# Shaping a Minibinder for a Sialate O-Acetylesterase Domain-Containing Protein

The surface this binder covers, on a sialate O-acetylesterase domain-containing protein, consists of a β-strand near the start of the target's chain, the helices that flank it and a few adjoining loops. The binder is a 68-residue miniprotein. Each round makes one or more swaps in the running best and compares the variant with it. Every structure and outcome described here is computed, not measured.

Target sequence: MAGFLWWQGDKDRYNAAHSAMYGKNLVQLFKALRKEFNAPKAKMVVATLGQTDKDEATGNEKMIIDGMFAFGKAYPGEAAVVYTHPLSMGSSSNAHYGGNAKTYMNVGLGMGAAMVELLKGAK

Starting binder sequence: QTLSNEKDIKEIIRKAKAMVKKRGLEDKYDTVVLIPDGNVEAVDSPEKEPEGVHLAKGISPEIQKKLQ

Backbone model:
Amino acid sequence: MAGFLWWQGDKDRYNAAHSAMYGKNLVQLFKALRKEFNAPKAKMVVATLGQTDKDEATGNEKMIIDGMFAFGKAYPGEAAVVYTHPLSMGSSSNAHYGGNAKTYMNVGLGMGAAMVELLKGAK
Amino acid sequence: QTLSNEKDIKEIIRKAKAMVKKRGLEDKYDTVVLIPDGNVEAVDSPEKEPEGVHLAKGISPEIQKKLQ
Repeated sequence: MAGFLWWQGDKDRYNAAHSAMYGKNLVQLFKALRKEFNAPKAKMVVATLGQTDKDEATGNEKMIIDGMFAFGKAYPGEAAVVYTHPLSMGSSSNAHYGGNAKTYMNVGLGMGAAMVELLKGAK
Repeated sequence: QTLSNEKDIKEIIRKAKAMVKKRGLEDKYDTVVLIPDGNVEAVDSPEKEPEGVHLAKGISPEIQKKLQ
């Protein structure tokens, strides 16, 4: 098992306590995934929520994206965060970015590229 | 699906293990794709933002094939 790709957090933004703990919960998830899949060297890539602008986010959304970036910083070479707001086309006021398949494709390619770079760093 | 407590983490892992066992393809998959918080049903690709657990065989070829 070489790695895990994670793109989630939208439902946690409705609860301040969940949002505040998001980064710490990512650490626990990463450790649990490595343990349960017998993959102590598996890498992890986290994609941010496409609706979240890191420069303008406030409240619960800010806590989640800050938690994601903190997770990535805590595991250099082992985890990476892909900032997806610039990759997101369409409006988040539409439930699926306006059904924009290009947004989903761009995010998938970004996460894949980040995983390849992590795996290259592992020699 | 949320990522709010240990119960959520256990459920995510349970779903991931079940998918790997159901497929019977552990040796062919080197990456698990976890998109549990989506507005779409679980599918075989992260590009559709599906809720659920997905398996990938290698990063670039399989992801590129599923990204339309």

## Round 1: E49A

With E49A, the variant comes out far ahead in the prediction and becomes the running best. The starting design cannot be placed reliably on the target. Now Ala49, in the binder's second helix, lightly brushes the target's Leu5, Gly108 and Gly112. This close, nonpolar patch probably accommodates a methyl group much more easily than a charged glutamate.

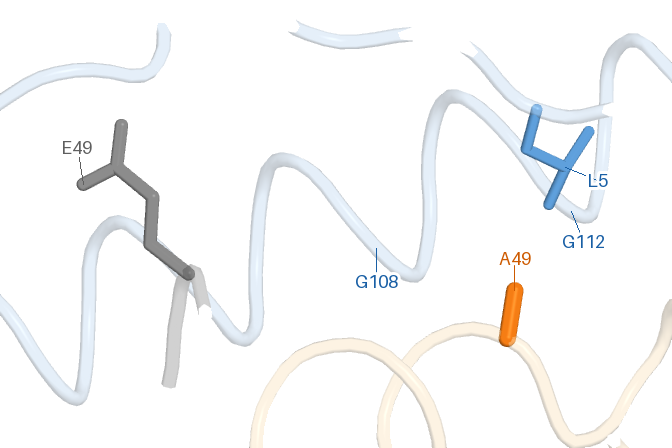
E49A near target Leu5, Gly108 and Gly112, with the old binder laid onto the new pose, the old side chain gray, the new one orange and target residues blue. In every panel, a dashed line is a polar contact in that particular model; the description keeps to bonds found in a majority of the models.

## Round 2: L67P

L67P leaves predicted affinity about the same and is not kept. Leu67, in the binder's third helix, rests on target Ala101, whereas proline finds no lasting contact. Elsewhere, binder Val53 gains target Trp7 while binder Glu47 and Ile59 lose some packing, changes that may partly offset each other.

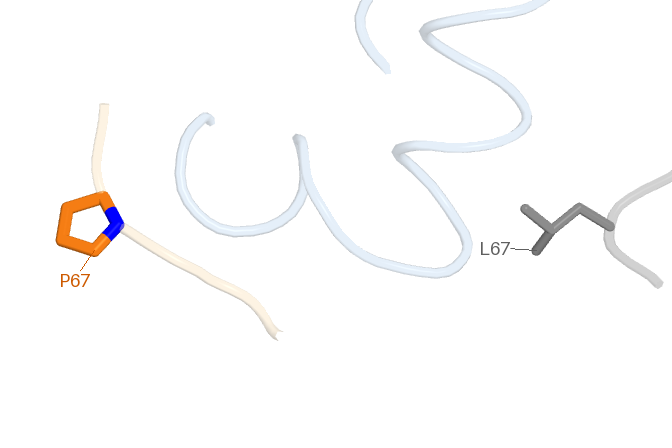
L67P, with the old binder laid onto the new pose and no target residue near enough to draw.

## Round 3: I35P

I35P ranks far lower and is dropped. Ile35, in the binder's strand, forms backbone hydrogen bonds with target Leu5 and Trp7 and lies against Trp6. With proline these contacts vanish, the binder shifts, and its residues 29, 31 and 32 also lose contacts. Proline lacks an amide hydrogen, so it likely disrupts the pairing of the two strands.

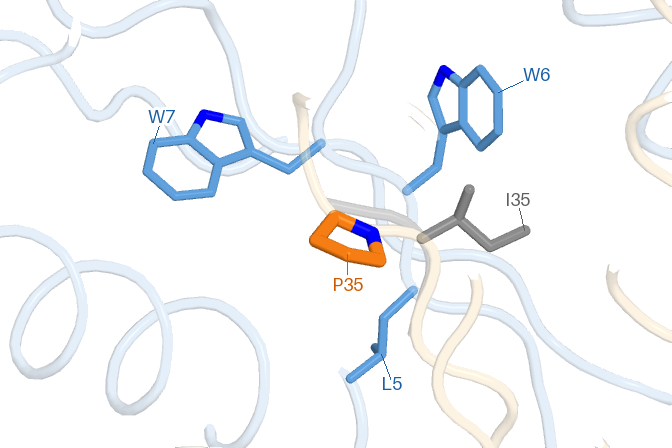
I35P beside target Leu5, Trp6 and Trp7.

## Round 4: L3H, I35E and P50N

Together, L3H, I35E and P50N fall far behind in the prediction. Binder Leu3, in a loop, nestles among target Trp6, Tyr22, Asn25, Leu26 and Leu29; histidine holds none of them. Binder Glu35 trades its strand pairing for a hydrogen bond to target Gln8, while Asn50 keeps proline's contacts with target Gly108 and Leu109. Polar groups at two hydrophobic sites are the likely problem, though no swap is tested alone.

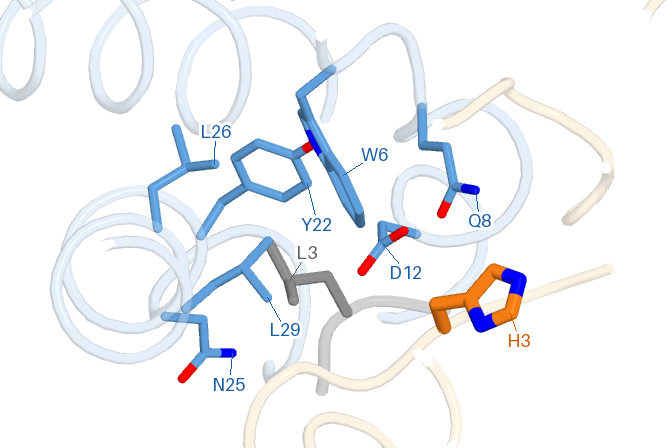
L3H with target Trp6, Gln8, Asp12, Tyr22, Asn25, Leu26 and Leu29.

## Round 5: G38N and V53G

Predicted affinity is lower with G38N and V53G, so the running best stands. Binder loop position 38 loses a glancing contact with target Gln8, and position 53, in the second helix, loses its packing against target Tyr104. Glycine removes nonpolar surface and can loosen a helix, but either swap could be responsible.

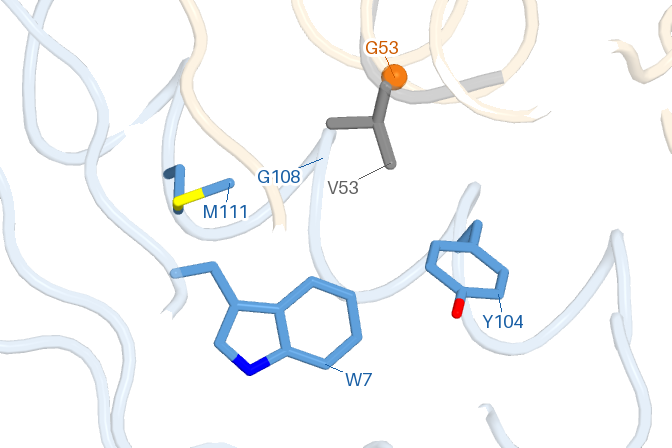
V53G with target Trp7, Tyr104, Gly108 and Met111.

## Round 6: I59F

I59F ranks lower and is set aside. Binder Ile59, in a loop, lies on target Ala101 and Tyr104, but phenylalanine settles on Met115 and Val116, much farther along that helix. Backbone hydrogen bonds to target Gly3 and Trp7 are lost as well, suggesting a rearrangement that costs strand pairing.

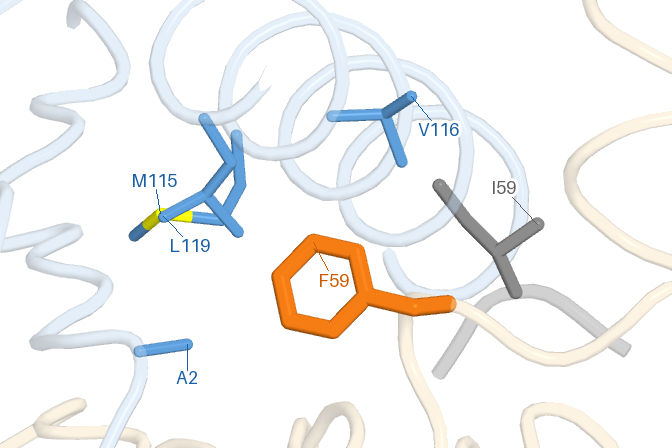
I59F near target Ala2, Met115, Val116 and Leu119, with the old binder laid onto the new pose.

## Round 7: L34A and P36V

L34A and P36V come out ahead in the prediction, and both are carried forward. These binder strand positions keep their respective target partners, Leu5 and Trp7. The binder's second helix gains contacts with target Leu5, Tyr104 and Gly112, while contacts with Met115 and Val116 lapse. Valine suits a strand better than proline, and alanine may make room for the helix, but their contributions cannot be separated.

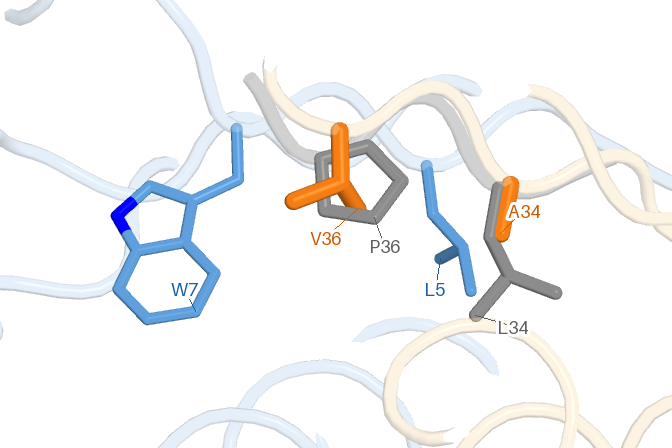
L34A and P36V against target Leu5 and Trp7.

## Round 8: S4A, Y29E and Q64F

Combining S4A, Y29E and Q64F gives higher predicted affinity and a new running best. In the binder's loops, Ala4 stays on target His18 and adds a backbone hydrogen bond to Asn25, while Glu29 retains the backbone bonds to target Met1 and Ala2. In its third helix, Phe64 meets target Met105 as glutamine did. The added bond or the favorable pairing of a ring with methionine could help, though no single swap can be credited.

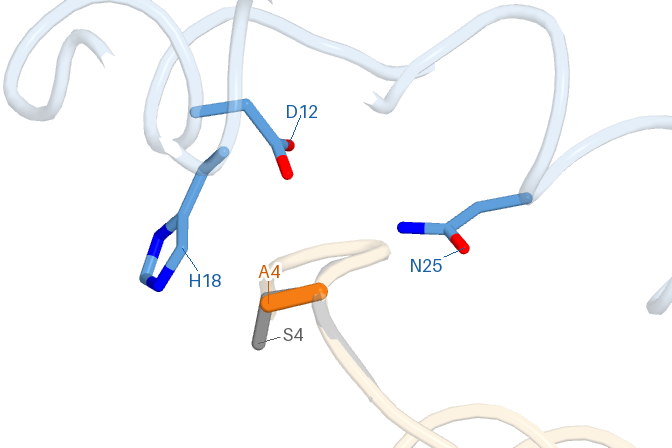
S4A near target Asp12, His18 and Asn25.

## Round 9: D37I

Predicted affinity is far lower after D37I, which is discarded. Both residues, just past the binder's strand, make a backbone hydrogen bond with target Trp7, so the contacts do not explain the drop. Aspartate may support a loop shape that branched isoleucine adopts poorly.

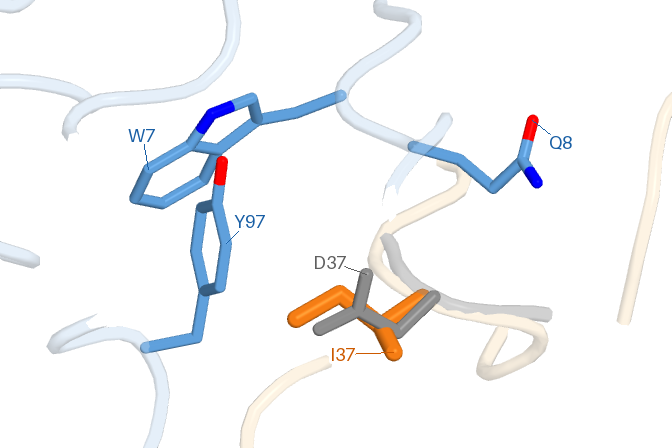
D37I beside target Trp7, Gln8 and Tyr97.

## Round 10: I59F

On the current running best, I59F ranks about level and is not kept. Phenylalanine now stays on target Ala101 and Tyr104 and also reaches Gly99. The contrast with round 6 suggests that a swap's effect depends on the rest of the binder.

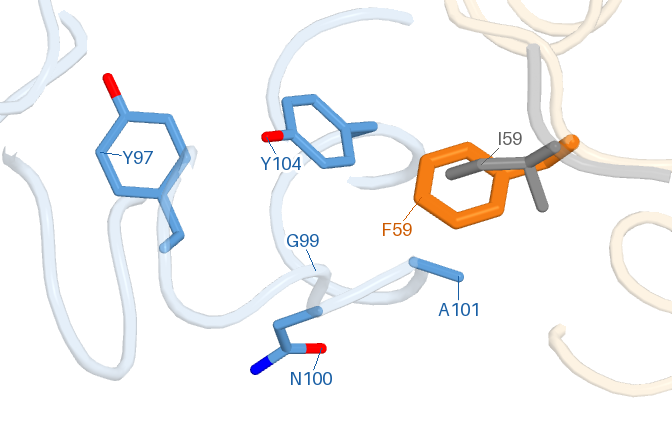
I59F with target Tyr97, Gly99, Asn100, Ala101 and Tyr104.

## Round 11: E29W and V36W

E29W with V36W lands far behind in the prediction. Binder Trp29 preserves the backbone bonds to target Met1 and Ala2, and binder Trp36 still meets target Trp7. However, binder Val53 moves from that tryptophan to target Leu5. Bulk at position 36 may crowd the second helix, although the other swap could share the blame.

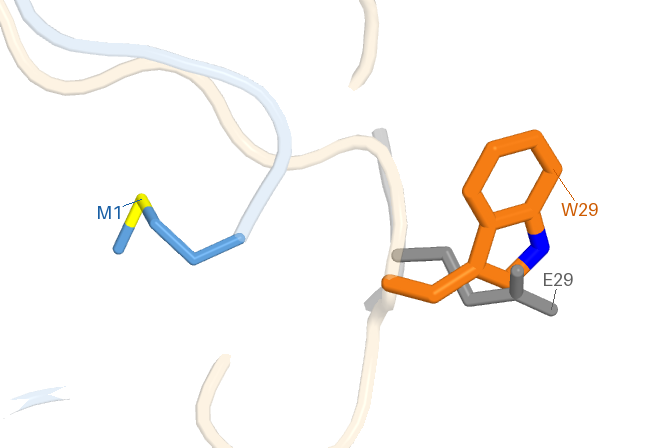
E29W next to target Met1.

## Round 12: K57G

K57G ranks higher and joins the running best. Lys57, in the binder's second helix, leans on target Tyr104, which glycine only grazes. Reduced contact does not itself explain the gain; glycine may ease the turn into the following loop, or remove an awkwardly placed charge.

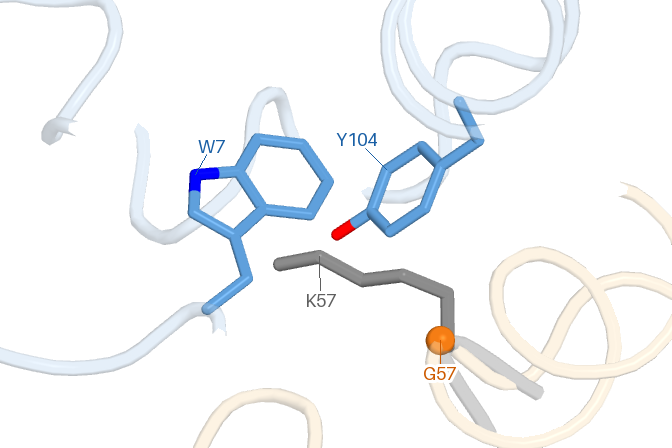
K57G near target Trp7 and Tyr104.

## Round 13: H54F

H54F makes little difference to predicted affinity, so histidine stays. From the binder's second helix, His54 touches target Ala101, and phenylalanine extends this to Tyr104 and Met105. Binder Val53 also gains packing, showing that more contact need not raise the rank.

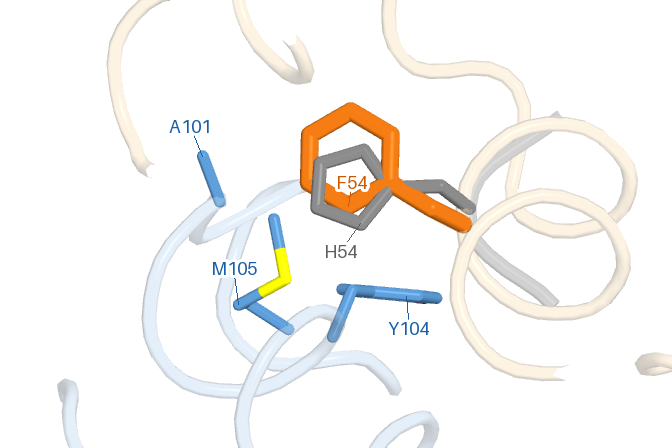
H54F with target Ala101, Tyr104 and Met105.

## Round 14: L3F and I59V

The pair L3F and I59V comes out behind in the prediction. Binder Phe3 occupies leucine's pocket but loses the backbone hydrogen bonds to target Asp12 and Asn25, and neighboring Thr2 leaves target Lys11 and Asp12. Binder Val59 no longer reaches target Gly99. The larger ring may displace the binder's N-terminal loop, though the shorter valine could also contribute.

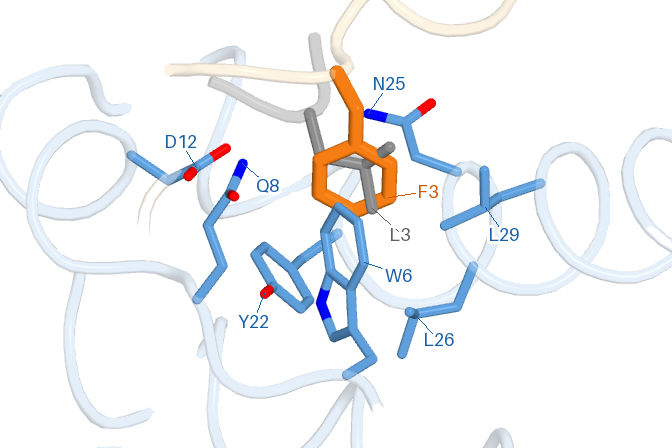
L3F among target Trp6, Gln8, Asp12, Tyr22, Asn25, Leu26 and Leu29.

## Round 15: I35F

I35F roughly ties with the running best and is not adopted. Phenylalanine keeps the backbone bonds to target Leu5 and Trp7 and the contact with Trp6, adding Phe4 and Leu33. Read alongside rounds 3 and 4, this suggests that hydrophobicity and intact pairing matter more here than exact size.

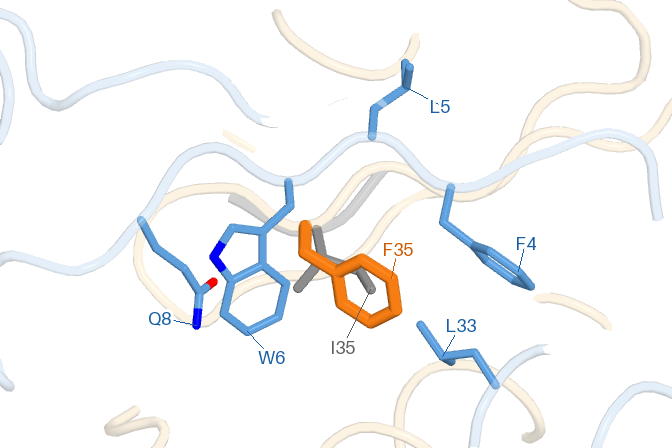
I35F with target Phe4, Leu5, Trp6, Gln8 and Leu33.

## Round 16: A16G

Predicted affinity is essentially unchanged by A16G, and alanine is retained. Ala16, in the binder's first helix, sits against target Phe37, which glycine scarcely reaches. Binder Ile12 and Val20 also lose packing, while binder Val33 gains target Phe4. This side of the interface seems to tolerate some loosening.

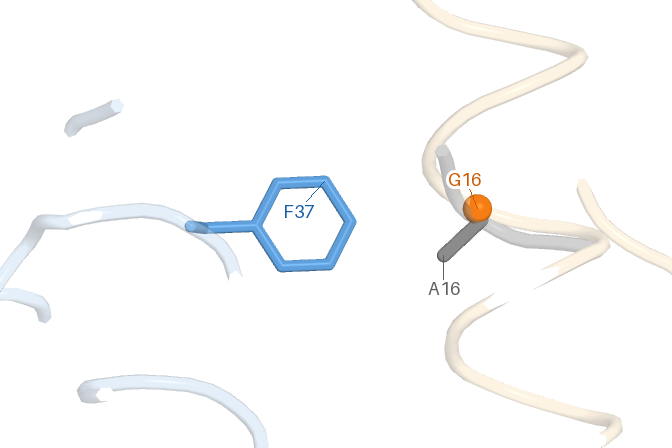
A16G facing target Phe37.

## Round 17: T2H and L67Q

The variant with T2H and L67Q ranks lower. In the binder's opening loop, His2 keeps target Lys11 but loses Asp12; in its third helix, Gln67 gives up target Ala101 and Met105. Position 67 loses contact without clear cost in round 2, which points toward T2H, but that round uses a different background and side chain.

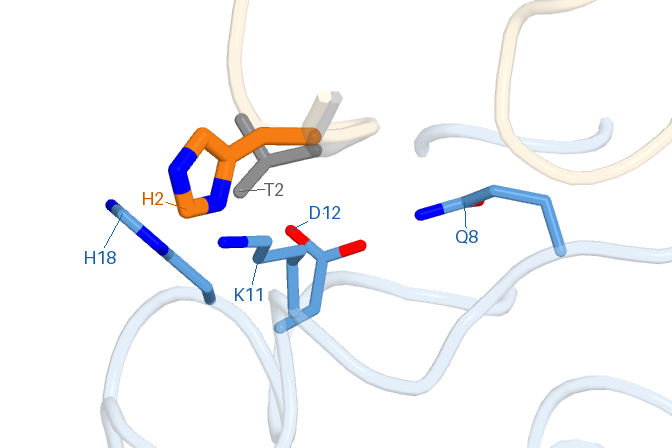
T2H near target Gln8, Lys11, Asp12 and His18.

## Round 18: I59Y

I59Y comes out about even in the prediction and is not kept. Tyrosine holds target Ala101 and Tyr104, exchanging contact with Gly99 for a hydrogen bond to the backbone of Asn100. Such a bond may gain little if it merely replaces one to water.

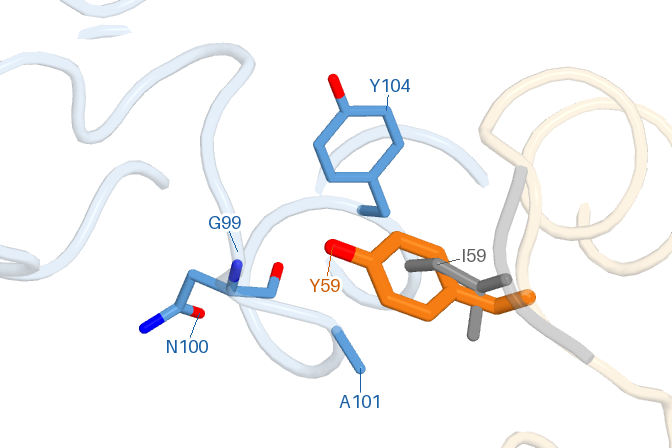
I59Y with target Gly99, Asn100, Ala101 and Tyr104.

## Round 19: E29P

E29P ranks about the same, leaving the running best in place. Proline maintains this binder loop's backbone bonds to target Met1 and Ala2. Position 29 presumably bonds through its carbonyl oxygen, which would explain why proline is tolerated here but not at 35.

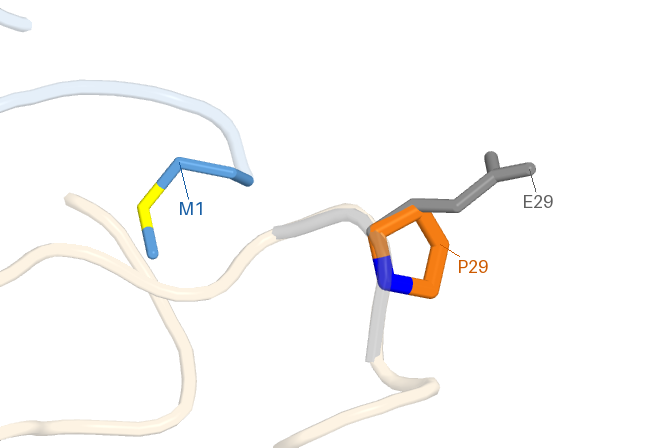
E29P beside target Met1.

## What the target wants from a binder

The best design overall comes from round 12 and carries S4A, Y29E, L34A, P36V, E49A, K57G and Q64F. It ranks far above the start, and its interface is predicted with confidence.

Final binder sequence: QTLANEKDIKEIIRKAKAMVKKRGLEDKEDTVVAIVDGNVEAVDSPEKAPEGVHLAGGISPEIFKKLQ

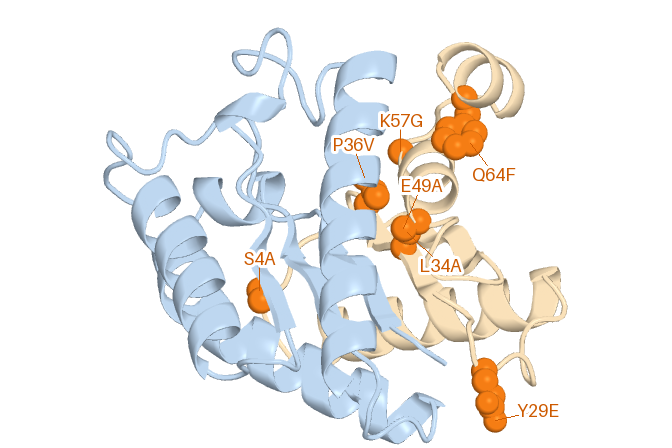
The final complex, with the target pale blue, the binder pale orange and side chains that differ from the start as orange spheres.

The predictions favor a binder whose residues 29 to 37 pair, backbone to backbone, with the target's Met1 to Trp7. Within that binder segment they favor isoleucine or phenylalanine at 35, aspartate at 37, and alanine at 34 together with valine at 36.

On one side of this pairing, binder Leu3 fills the pocket lined by target Trp6, Tyr22, Leu26 and Leu29. The binder's first helix adds nonpolar packing and a salt bridge from Lys17 to target Glu36. On the other side, the predictions favor small binder residues, alanine at 49 and glycine at 57, with hydrophobic side chains at 53, 59, 64 and 67 against the target helix bearing Ala101, Tyr104 and Met105.

The clearest things to avoid, by these predictions, are glutamate at 49, proline at 35 and isoleucine at 37. Combined swaps also caution against histidine or phenylalanine at 3, glutamate at 35, tryptophan at 36 and glycine at 53. Larger aromatic side chains at 35, 54 or 59 bring no predicted advantage.